Minibinder design against a gamma-glutamylcyclotransferase AIG2-like protein

The starting design is a 75-residue helical minibinder that lays its second and third helices against the target, a gamma-glutamylcyclotransferase AIG2-like domain-containing protein from Ectothiorhodospiraceae. Every structure here, and every gain, loss or tie in affinity, is computed rather than measured.

Target sequence: MGPRELFVYGTLIHGAPDPTVREAMDRYALMGPRAWVRGELLDLGPYPGAIPATRSDSRIEGRIVTLLQPKRLLPLLDDYEGATPHRPEAGLYRREVVRARPGKGPPRPVWIYWLNRVPRNAVRLPDGRWPA

Starting design: MDELEELFRRALEEAEKMPAEDLIGFYFRMRGTFWEHANARAASSGDEDAAAEAKRLIAELRRFILERLAEDDDD

This is the structural model for those sequences.
């Protein structure tokens, strides 16, 4: 039983290019407040990627989304991100639980998609915002 | 001849030749390109199948790239 919220930092905020994902977000999710998580945001060109922070105070800026029907929505998002929940390290991204920090209120557990493999030419976004 | 299938065939040929460290960046660029083509086709001609085709081809390219990278990790 996982959290009922997801932290988004990329195309899911502004509209994924995949129309099935856009429709699913409209139907099964509620866009919520701005928040941040600890991590590093990478500019991959048409998409961002996020990796965990190990020794830095880097932050990723994004939004908390309420999952109205996680059993319907999360499989579609996993497919869109190329995540494999039964073999997390094998996919393009992996979905994990982290703490998100909204502007007001306590930190709370949320899903996040972490990028498993960093491209050689990835550009770090020091403000933690995409698009920059 | 299907433009998305041609784009995919060329992408696979490039992915077979390029160094492993370039594959993830290449994937994200091609993912953007596939969606650009599919969404333009849907907008200009009402081709409802273009999005499903792009999604399938992106998944195939992703699988190829991840399999190649897993082989290199085992070396």
């Amino acid at each position: 039983m996982g959290p009922r919220e997801l932290f988004v930092y990329g195309t899911l905020i502004h509209g994924a290019p995949d129309p099935t994902v856009r429709e699913a977000m409209d139907r099964y999710a509620l866009m919520g407040p701005r928040a941040w998580v600890r991590g590093e945001l990478l500019d991959l060109g048409p998409y961002p990627g996020a990796i965990p922070a190990t020794r830095s105070d880097s932050r990723i800026e994004g939004r908390i989304v309420t999952l109205l029907q996680p059993k319907r929505l999360l499989p579609l998002l996993d497919d869109y991100e190329g995540a494999t929940p039964h073999r997390p390290e094998a996919g393009l991204y992996r979905r994990e639980v982290v703490r998100a920090r909204p502007g007001k209120g306590p930190p709370r557990p949320v899903w996040i998609y972490w990028l498993n493999r960093v491209p050689r030419n990835a550009v770090r976004l020091p403000d933690g915002r995409w698009p920059a | 001849m299907d433009e998305l299938e041609e784009l995919f065939r060329r992408a696979l040929e490039e992915a077979e030749k390029m160094p492993a460290e370039d594959l993830i960046g290449f994937y994200f660029r091609m993912r953007g390109t596939f969606w650009e083509h599919a969404n333009a086709r849907a907008a200009s001609s009402g081709d409802e199948d273009a999005a499903a085709e792009a999604k399938r081809l992106i998944a195939e390219l992703r699988r190829f790239i991840l399999e190649r990278l897993a082989e290199d990790d085992d070396d």

On the binder's second helix, Phe28 sits among target Leu44, Tyr47, Leu92, Tyr93 and Leu115. To one side, binder Glu21, Asp22 and Ile24 meet the target loop carrying Arg117, Pro119 and Arg120. To the other, binder Trp35 lies over target Pro17, Asp18 and Pro19. On the third helix, Lys55 forms salt bridges with target Asp18 and Asp79, Arg62 and Leu66 cover the area around target Gly82, Gly91 and Leu92, and Leu69 and Asp73 both reach target Arg117.

With glutamine in place of binder Ile24 and tryptophan in place of Leu69, predicted affinity moves far below that of the starting design. Gln24 adds a hydrogen bond to the backbone of target Arg117, and Trp69 reaches target Leu92, which binder Phe28 no longer touches. Binder Arg31 gains a hydrogen bond to target Tyr47 but stops resting against Tyr80. The bulky indole may disturb its neighbours, though this variant cannot separate the two swaps.

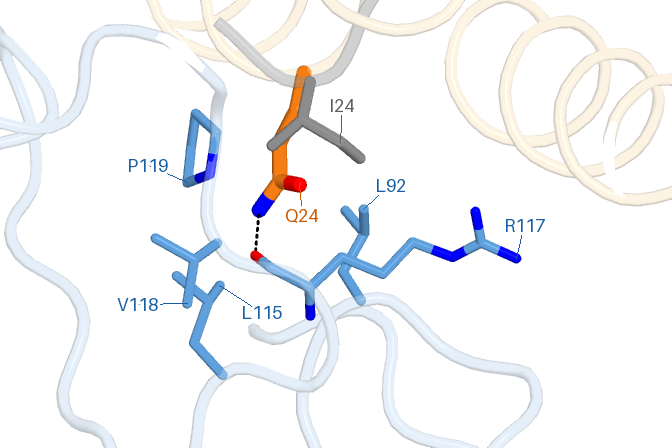
Glutamine in place of Ile24 near target Leu92, Arg117 and Pro119, with the old side chain gray, the new one orange and target residues blue. In every panel, a dashed line is a polar contact in that particular model; the text counts only contacts that most of the models share.

In silico, glutamine in place of binder Leu66 and isoleucine in place of Leu69 should lower affinity relative to the start. Position 66 trades its packing against target Gly91 for a hydrogen bond to the backbone of Ala90. Ile69 stays on target Arg117, while binder Glu21 comes away from target Arg120. Either the lost nonpolar contact or the altered branching at 69 could be responsible.

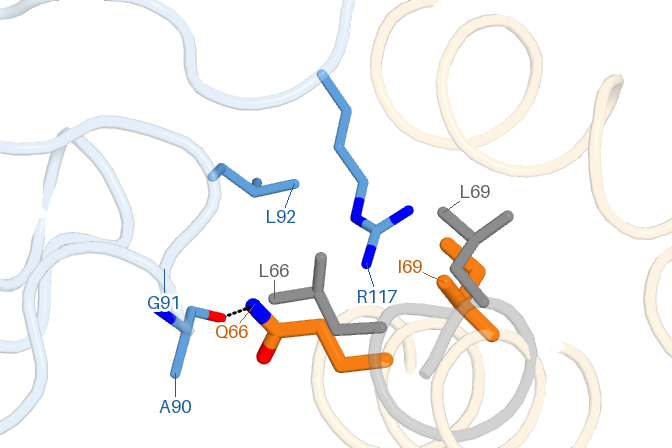
Glutamine in place of Leu66 and isoleucine in place of Leu69, with target Ala90, Gly91, Leu92 and Arg117.

The variant with asparagine in place of binder Asp73 is predicted to bind about as well as the start. The salt bridge to target Arg117 disappears, as does the contact of binder Leu69 with that arginine. This ion pair seems to contribute little, perhaps because water competes for it near the end of the helix. The swap is not kept.

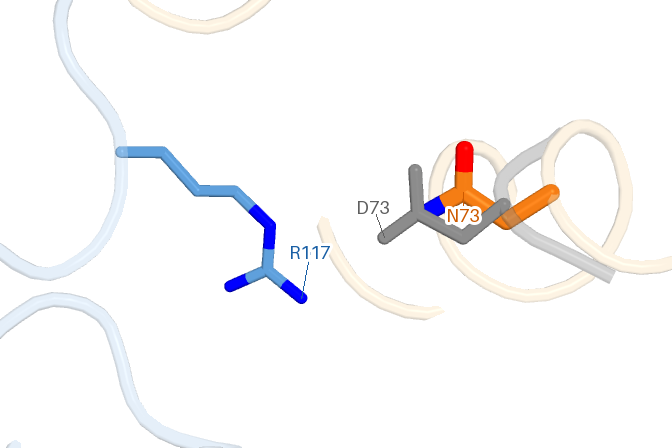
Asparagine in place of Asp73, with target Arg117.

With leucine in place of binder Gly25, modelled affinity moves upward. Glycine has no side chain and only grazes target Pro119, whereas leucine lies against both Pro119 and Leu44, probably filling a hydrophobic gap one helical turn from binder Phe28. The salt bridge to target Arg120 also passes from binder Asp22 to Glu21. This becomes the best design so far, and Leu25 is carried forward.

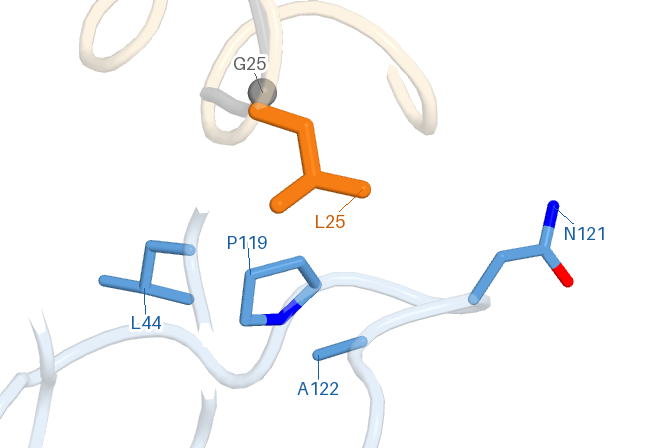
Leucine in place of Gly25, with target Leu44, Pro119, Asn121 and Ala122.

By computation, phenylalanine in place of binder Leu25 should lower affinity for the target. The ring keeps leucine's contacts with target Leu44 and Pro119 and extends to Asn121 and Ala122, so lost contacts do not explain the result. A large, rigid ring may simply fit this space less comfortably.

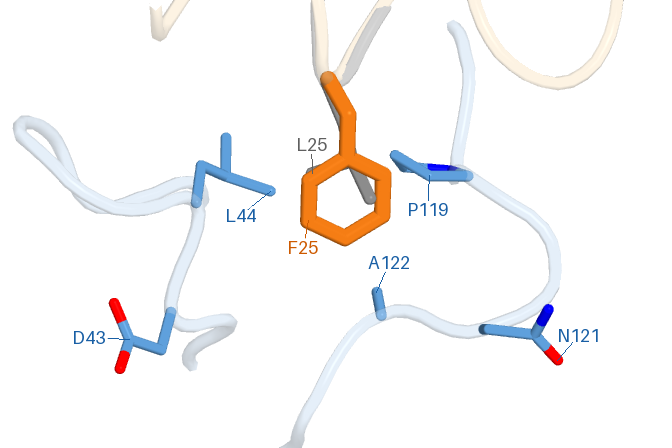
Phenylalanine in place of Leu25, with target Leu44, Pro119, Asn121 and Ala122.

The variant with glutamine in place of binder Arg31 is expected to be about as good a binder as the best design so far. Arginine lies against target Tyr47 and Tyr80 and hydrogen-bonds to the Tyr80 backbone, while the shorter glutamine retains only Tyr47. The link to Tyr80 therefore looks dispensable, but with nothing gained, Arg31 stays.

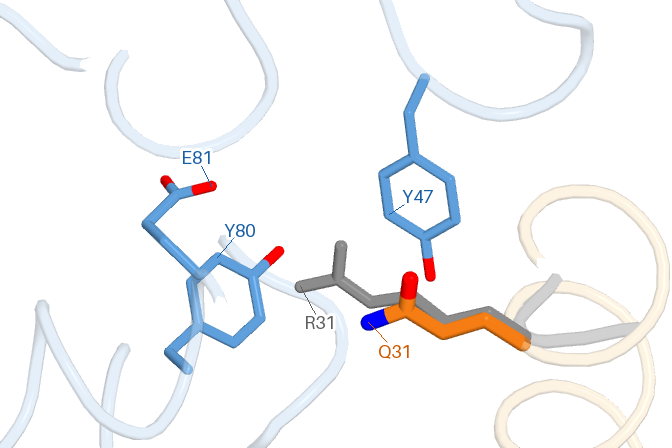
Glutamine in place of Arg31, with target Tyr47, Tyr80 and Glu81.

With glutamine in place of binder Ile24, this time alone, computed affinity moves downward. Glutamine still touches target Arg117 and Pro119, and it adds contact with Leu92 and a hydrogen bond to the Arg117 backbone. An amide must shed water to enter an interface, and the new bond probably does not repay that cost at a spot that suits a nonpolar side chain.

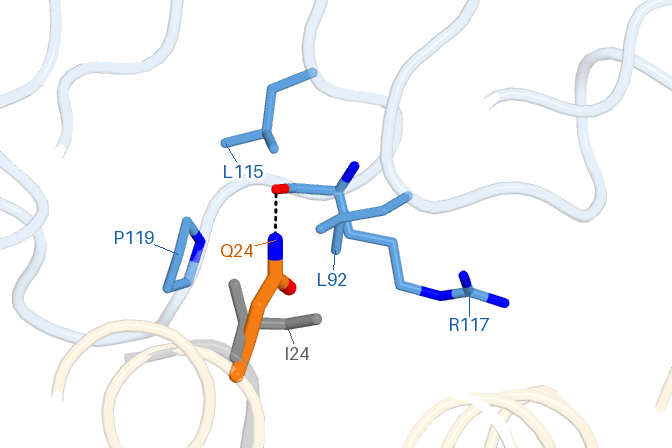
Glutamine in place of Ile24, with target Leu92, Leu115, Arg117 and Pro119.

In silico, leucine in place of binder Phe28 should lower affinity sharply. Leucine keeps target Leu44 and Tyr47 but falls short of Leu92, Tyr93 and Leu115. Target Leu92 also loses binder Arg62 and picks up Ile24. Hydrophobic character is apparently not enough here, as the pocket seems to need the reach and flat face of the phenyl ring.

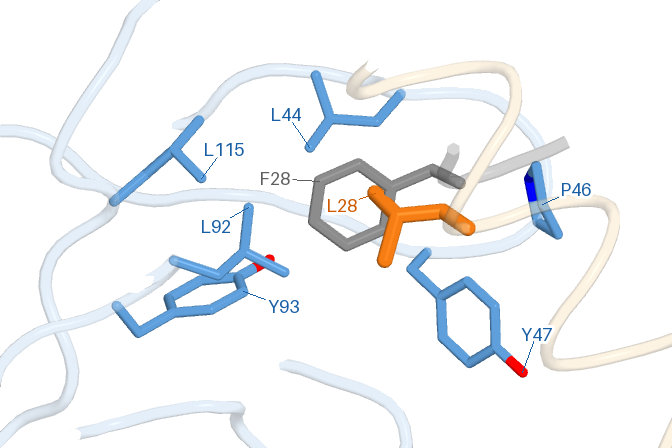
Leucine in place of Phe28, with target Leu44, Tyr47, Leu92, Tyr93 and Leu115.

The variant with asparagine in place of binder Lys55 is predicted to be a worse binder than the best design so far. Lysine pairs with the carboxylates of target Asp18 and Asp79, whereas the short, neutral asparagine hardly reaches Asp18. This acidic patch appears to favor a long, positively charged partner.

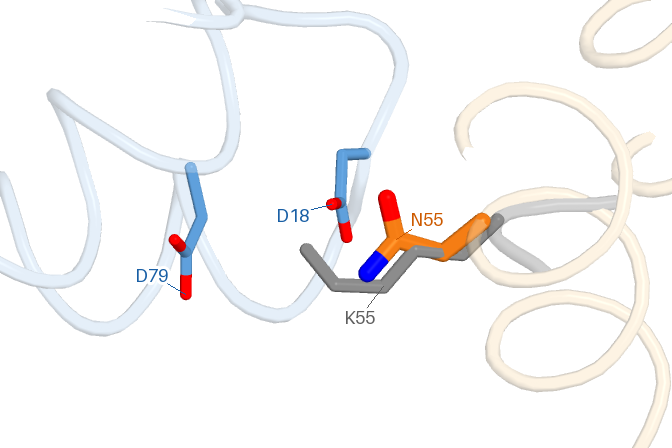
Asparagine in place of Lys55, with target Asp18 and Asp79.

With valine in place of binder Phe28 and tyrosine in place of Lys55, predicted affinity drops steeply. The binder can no longer be placed reliably on the target, so the new contacts are unknown. Removing both the pocket-filling ring and the positive charge plausibly compounds the losses seen earlier at these positions.

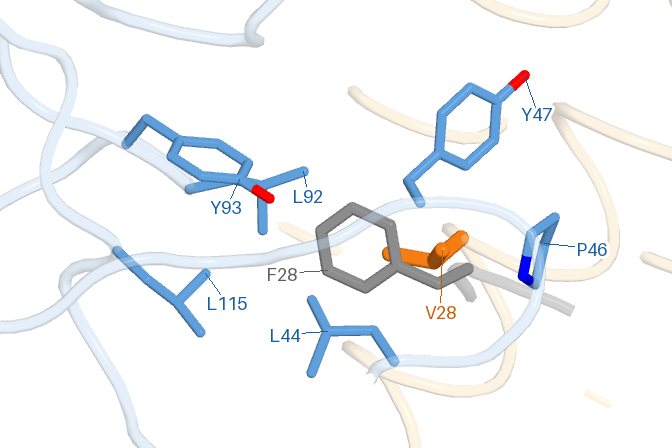
Valine in place of Phe28, with target Leu44, Tyr47, Leu92, Tyr93 and Leu115.

According to the modelling, arginine in place of binder Leu69 should lower affinity. Leucine rests against target Arg117, but the new arginine only brushes it, while binder Ile24 gains contact with target Leu92. Lost packing and repulsion between neighbouring positive charges are both likely contributors.

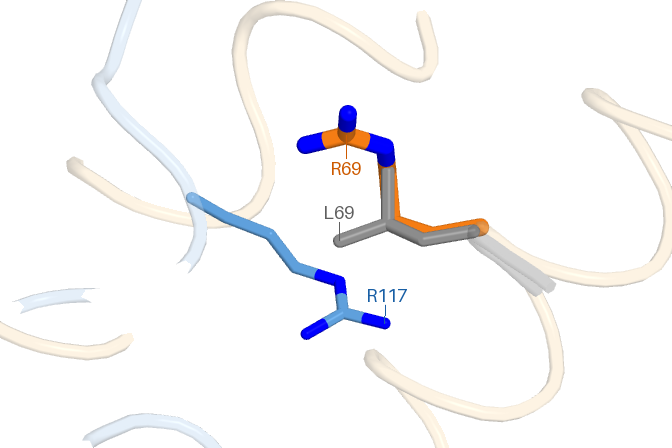
Arginine in place of Leu69, with target Arg117.

The variant with tyrosine in place of binder Leu69 is computed to bind less well than the best design so far. Tyrosine keeps the contact with target Arg117, but binder Ile24 loses its own. The compact leucine may let both binder helices meet this arginine in a way that the larger ring does not.

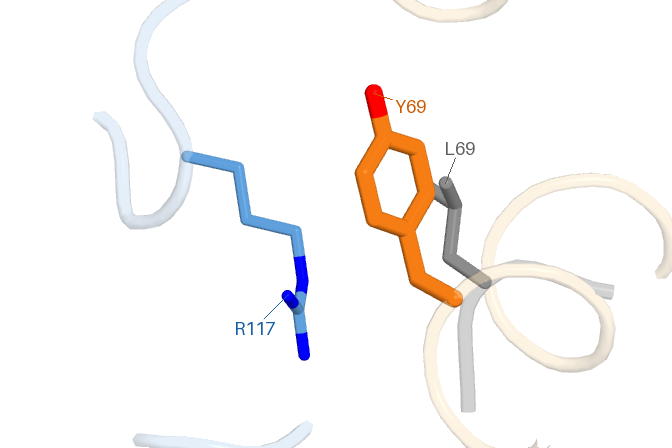
Tyrosine in place of Leu69, with target Arg117.

With leucine in place of binder Phe28 and tyrosine in place of Asp73, modelled affinity moves far downward. Leu28 again reaches only target Leu44 and Tyr47, and Tyr73 gives up the salt bridge to target Arg117 without finding a lasting partner. Binder Arg62 leaves target Leu92 for a salt bridge with Asp79, binder Ile24 picks up Leu92, and binder Ala51 parts from target Pro19. Leu28 alone already causes a large loss, so it is probably the main cause.

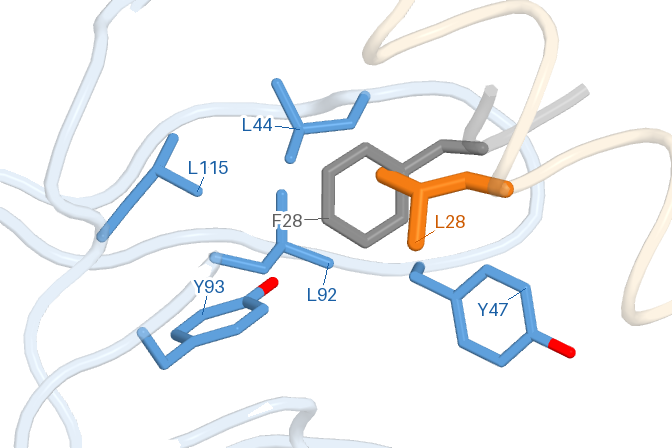
Leucine in place of Phe28, with target Leu44, Tyr47, Leu92, Tyr93 and Leu115.

In silico, leucine in place of binder Tyr27 and arginine in place of Lys55 should raise affinity for the target. Leu27 sits against target Leu92, as the tyrosine does. Arg55 keeps the salt bridge to target Asp18 and exchanges the one to Asp79 for a hydrogen bond to Thr20, while binder Arg31 loses its packing against target Tyr80. The gain could come from a neater aliphatic fit at 27, the broader hydrogen-bonding group of arginine at 55, or both. Both swaps are carried forward in the new best design so far.

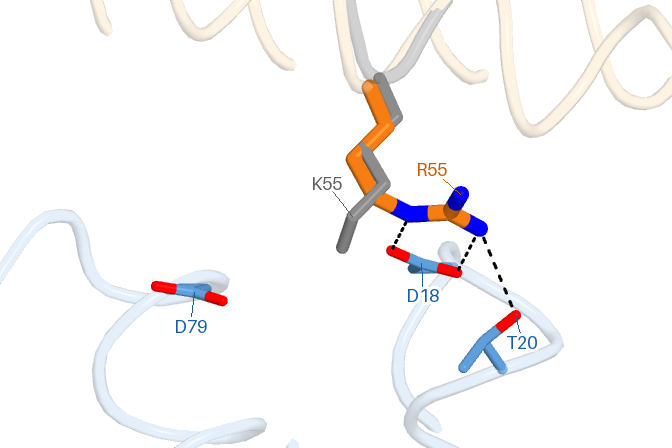
Arginine in place of Lys55, with target Asp18, Thr20 and Asp79.

The variant with tryptophan in place of binder Gly32 is predicted to bind about as well as the best design so far. Glycine scarcely meets target Pro46 and Tyr47, while tryptophan lies against both and reaches Pro17. The contacts do not explain why this extra packing brings no benefit, and Gly32 is retained.

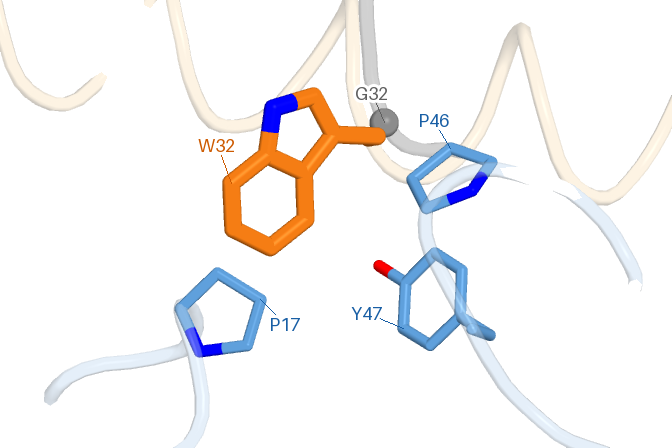
Tryptophan in place of Gly32, with target Pro17, Pro46 and Tyr47.

With tyrosine in place of both binder Phe28 and Leu69, computed affinity falls a long way. Tyr28 keeps all of phenylalanine's pocket contacts and adds a hydrogen bond to target Tyr93. Tyr69 stays on target Arg117, while binder Ile24 loses that arginine and gains target Leu92. Tyr69 alone causes a smaller loss in an earlier design, which suggests an added cost for burying a hydroxyl at 28, although no variant isolates it.

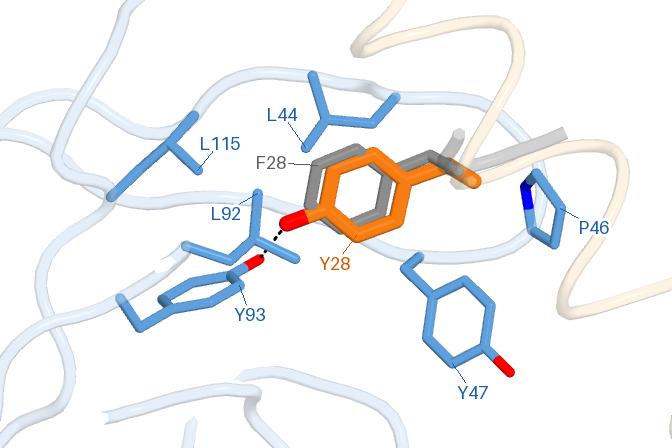
Tyrosine in place of Phe28, with target Leu44, Tyr47, Leu92, Tyr93 and Leu115.

By computation, arginine in place of binder Asn39 should not appreciably alter affinity. The hydrogen bond to the backbone of target Pro17 gives way to a glancing contact, and binder Leu25 loses the contact with target Asn121 that it makes in the best design so far. Neither interaction seems essential, and the swap is not kept.

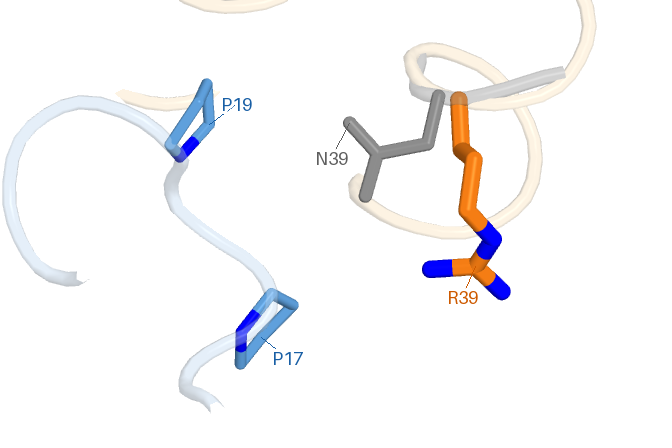
Arginine in place of Asn39, with target Pro17 and Pro19.

The variant with glutamine in place of binder Leu25 and isoleucine in place of Leu69 is expected to be a worse binder than the best design so far. Gln25 stays against target Pro119 but replaces packing against Leu44 with a hydrogen bond to its backbone. Ile69 still meets target Arg117, and binder Ile24 gains target Leu92. A polar group may be a poor match for the hydrophobic gap at 25, but Ile69 also features in an earlier losing pair and may share the blame.

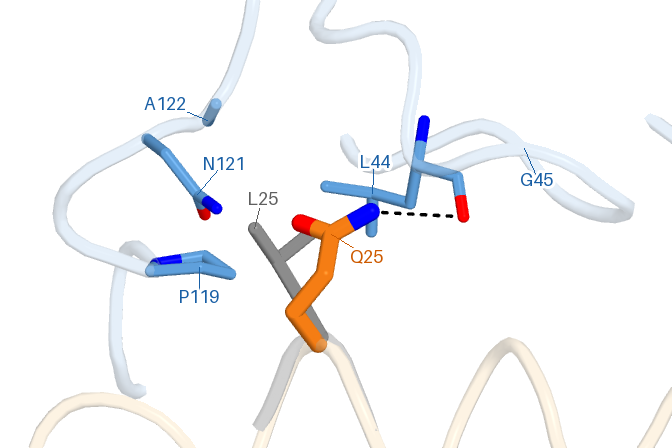
Glutamine in place of Leu25, with target Leu44, Gly45, Pro119 and Asn121.

The best design overall carries leucine in place of Gly25, leucine in place of Tyr27 and arginine in place of Lys55. It is predicted to bind far better than the start, and its interface is modelled with confidence.

Final design: MDELEELFRRALEEAEKMPAEDLILFLFRMRGTFWEHANARAASSGDEDAAAEARRLIAELRRFILERLAEDDDD

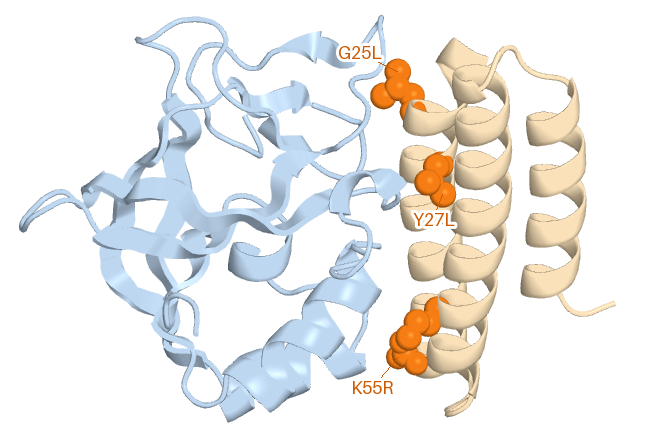
The whole final complex, with the target pale blue, the binder pale orange and the side chains that differ from the start as orange spheres.

The predictions favor, above all, phenylalanine at binder position 28, filling the pocket of target Leu44, Tyr47, Leu92, Tyr93 and Leu115. Every variant that replaces it fares far worse. Around it they favor medium-sized aliphatic side chains: isoleucine at 24 against target Arg117 and Pro119, leucine at 25 against target Leu44 and Pro119, and leucine at 69 against target Arg117. Position 55 does best with a long, positive side chain facing target Asp18, although the benefit of arginine over lysine cannot be separated from that of leucine at 27. Positions 31, 32, 39 and 73 each tolerate the swap tried there alone.

The predictions argue against shrinking the side chain at 28, removing the charge at 55, placing aromatic rings at 25 or 69, and setting a positive charge at 69 beside target Arg117. They also discourage giving up a nonpolar side chain for a polar one that hydrogen-bonds to the target's backbone, since every variant with glutamine at 24, 25 or 66 makes such a bond and still loses predicted affinity.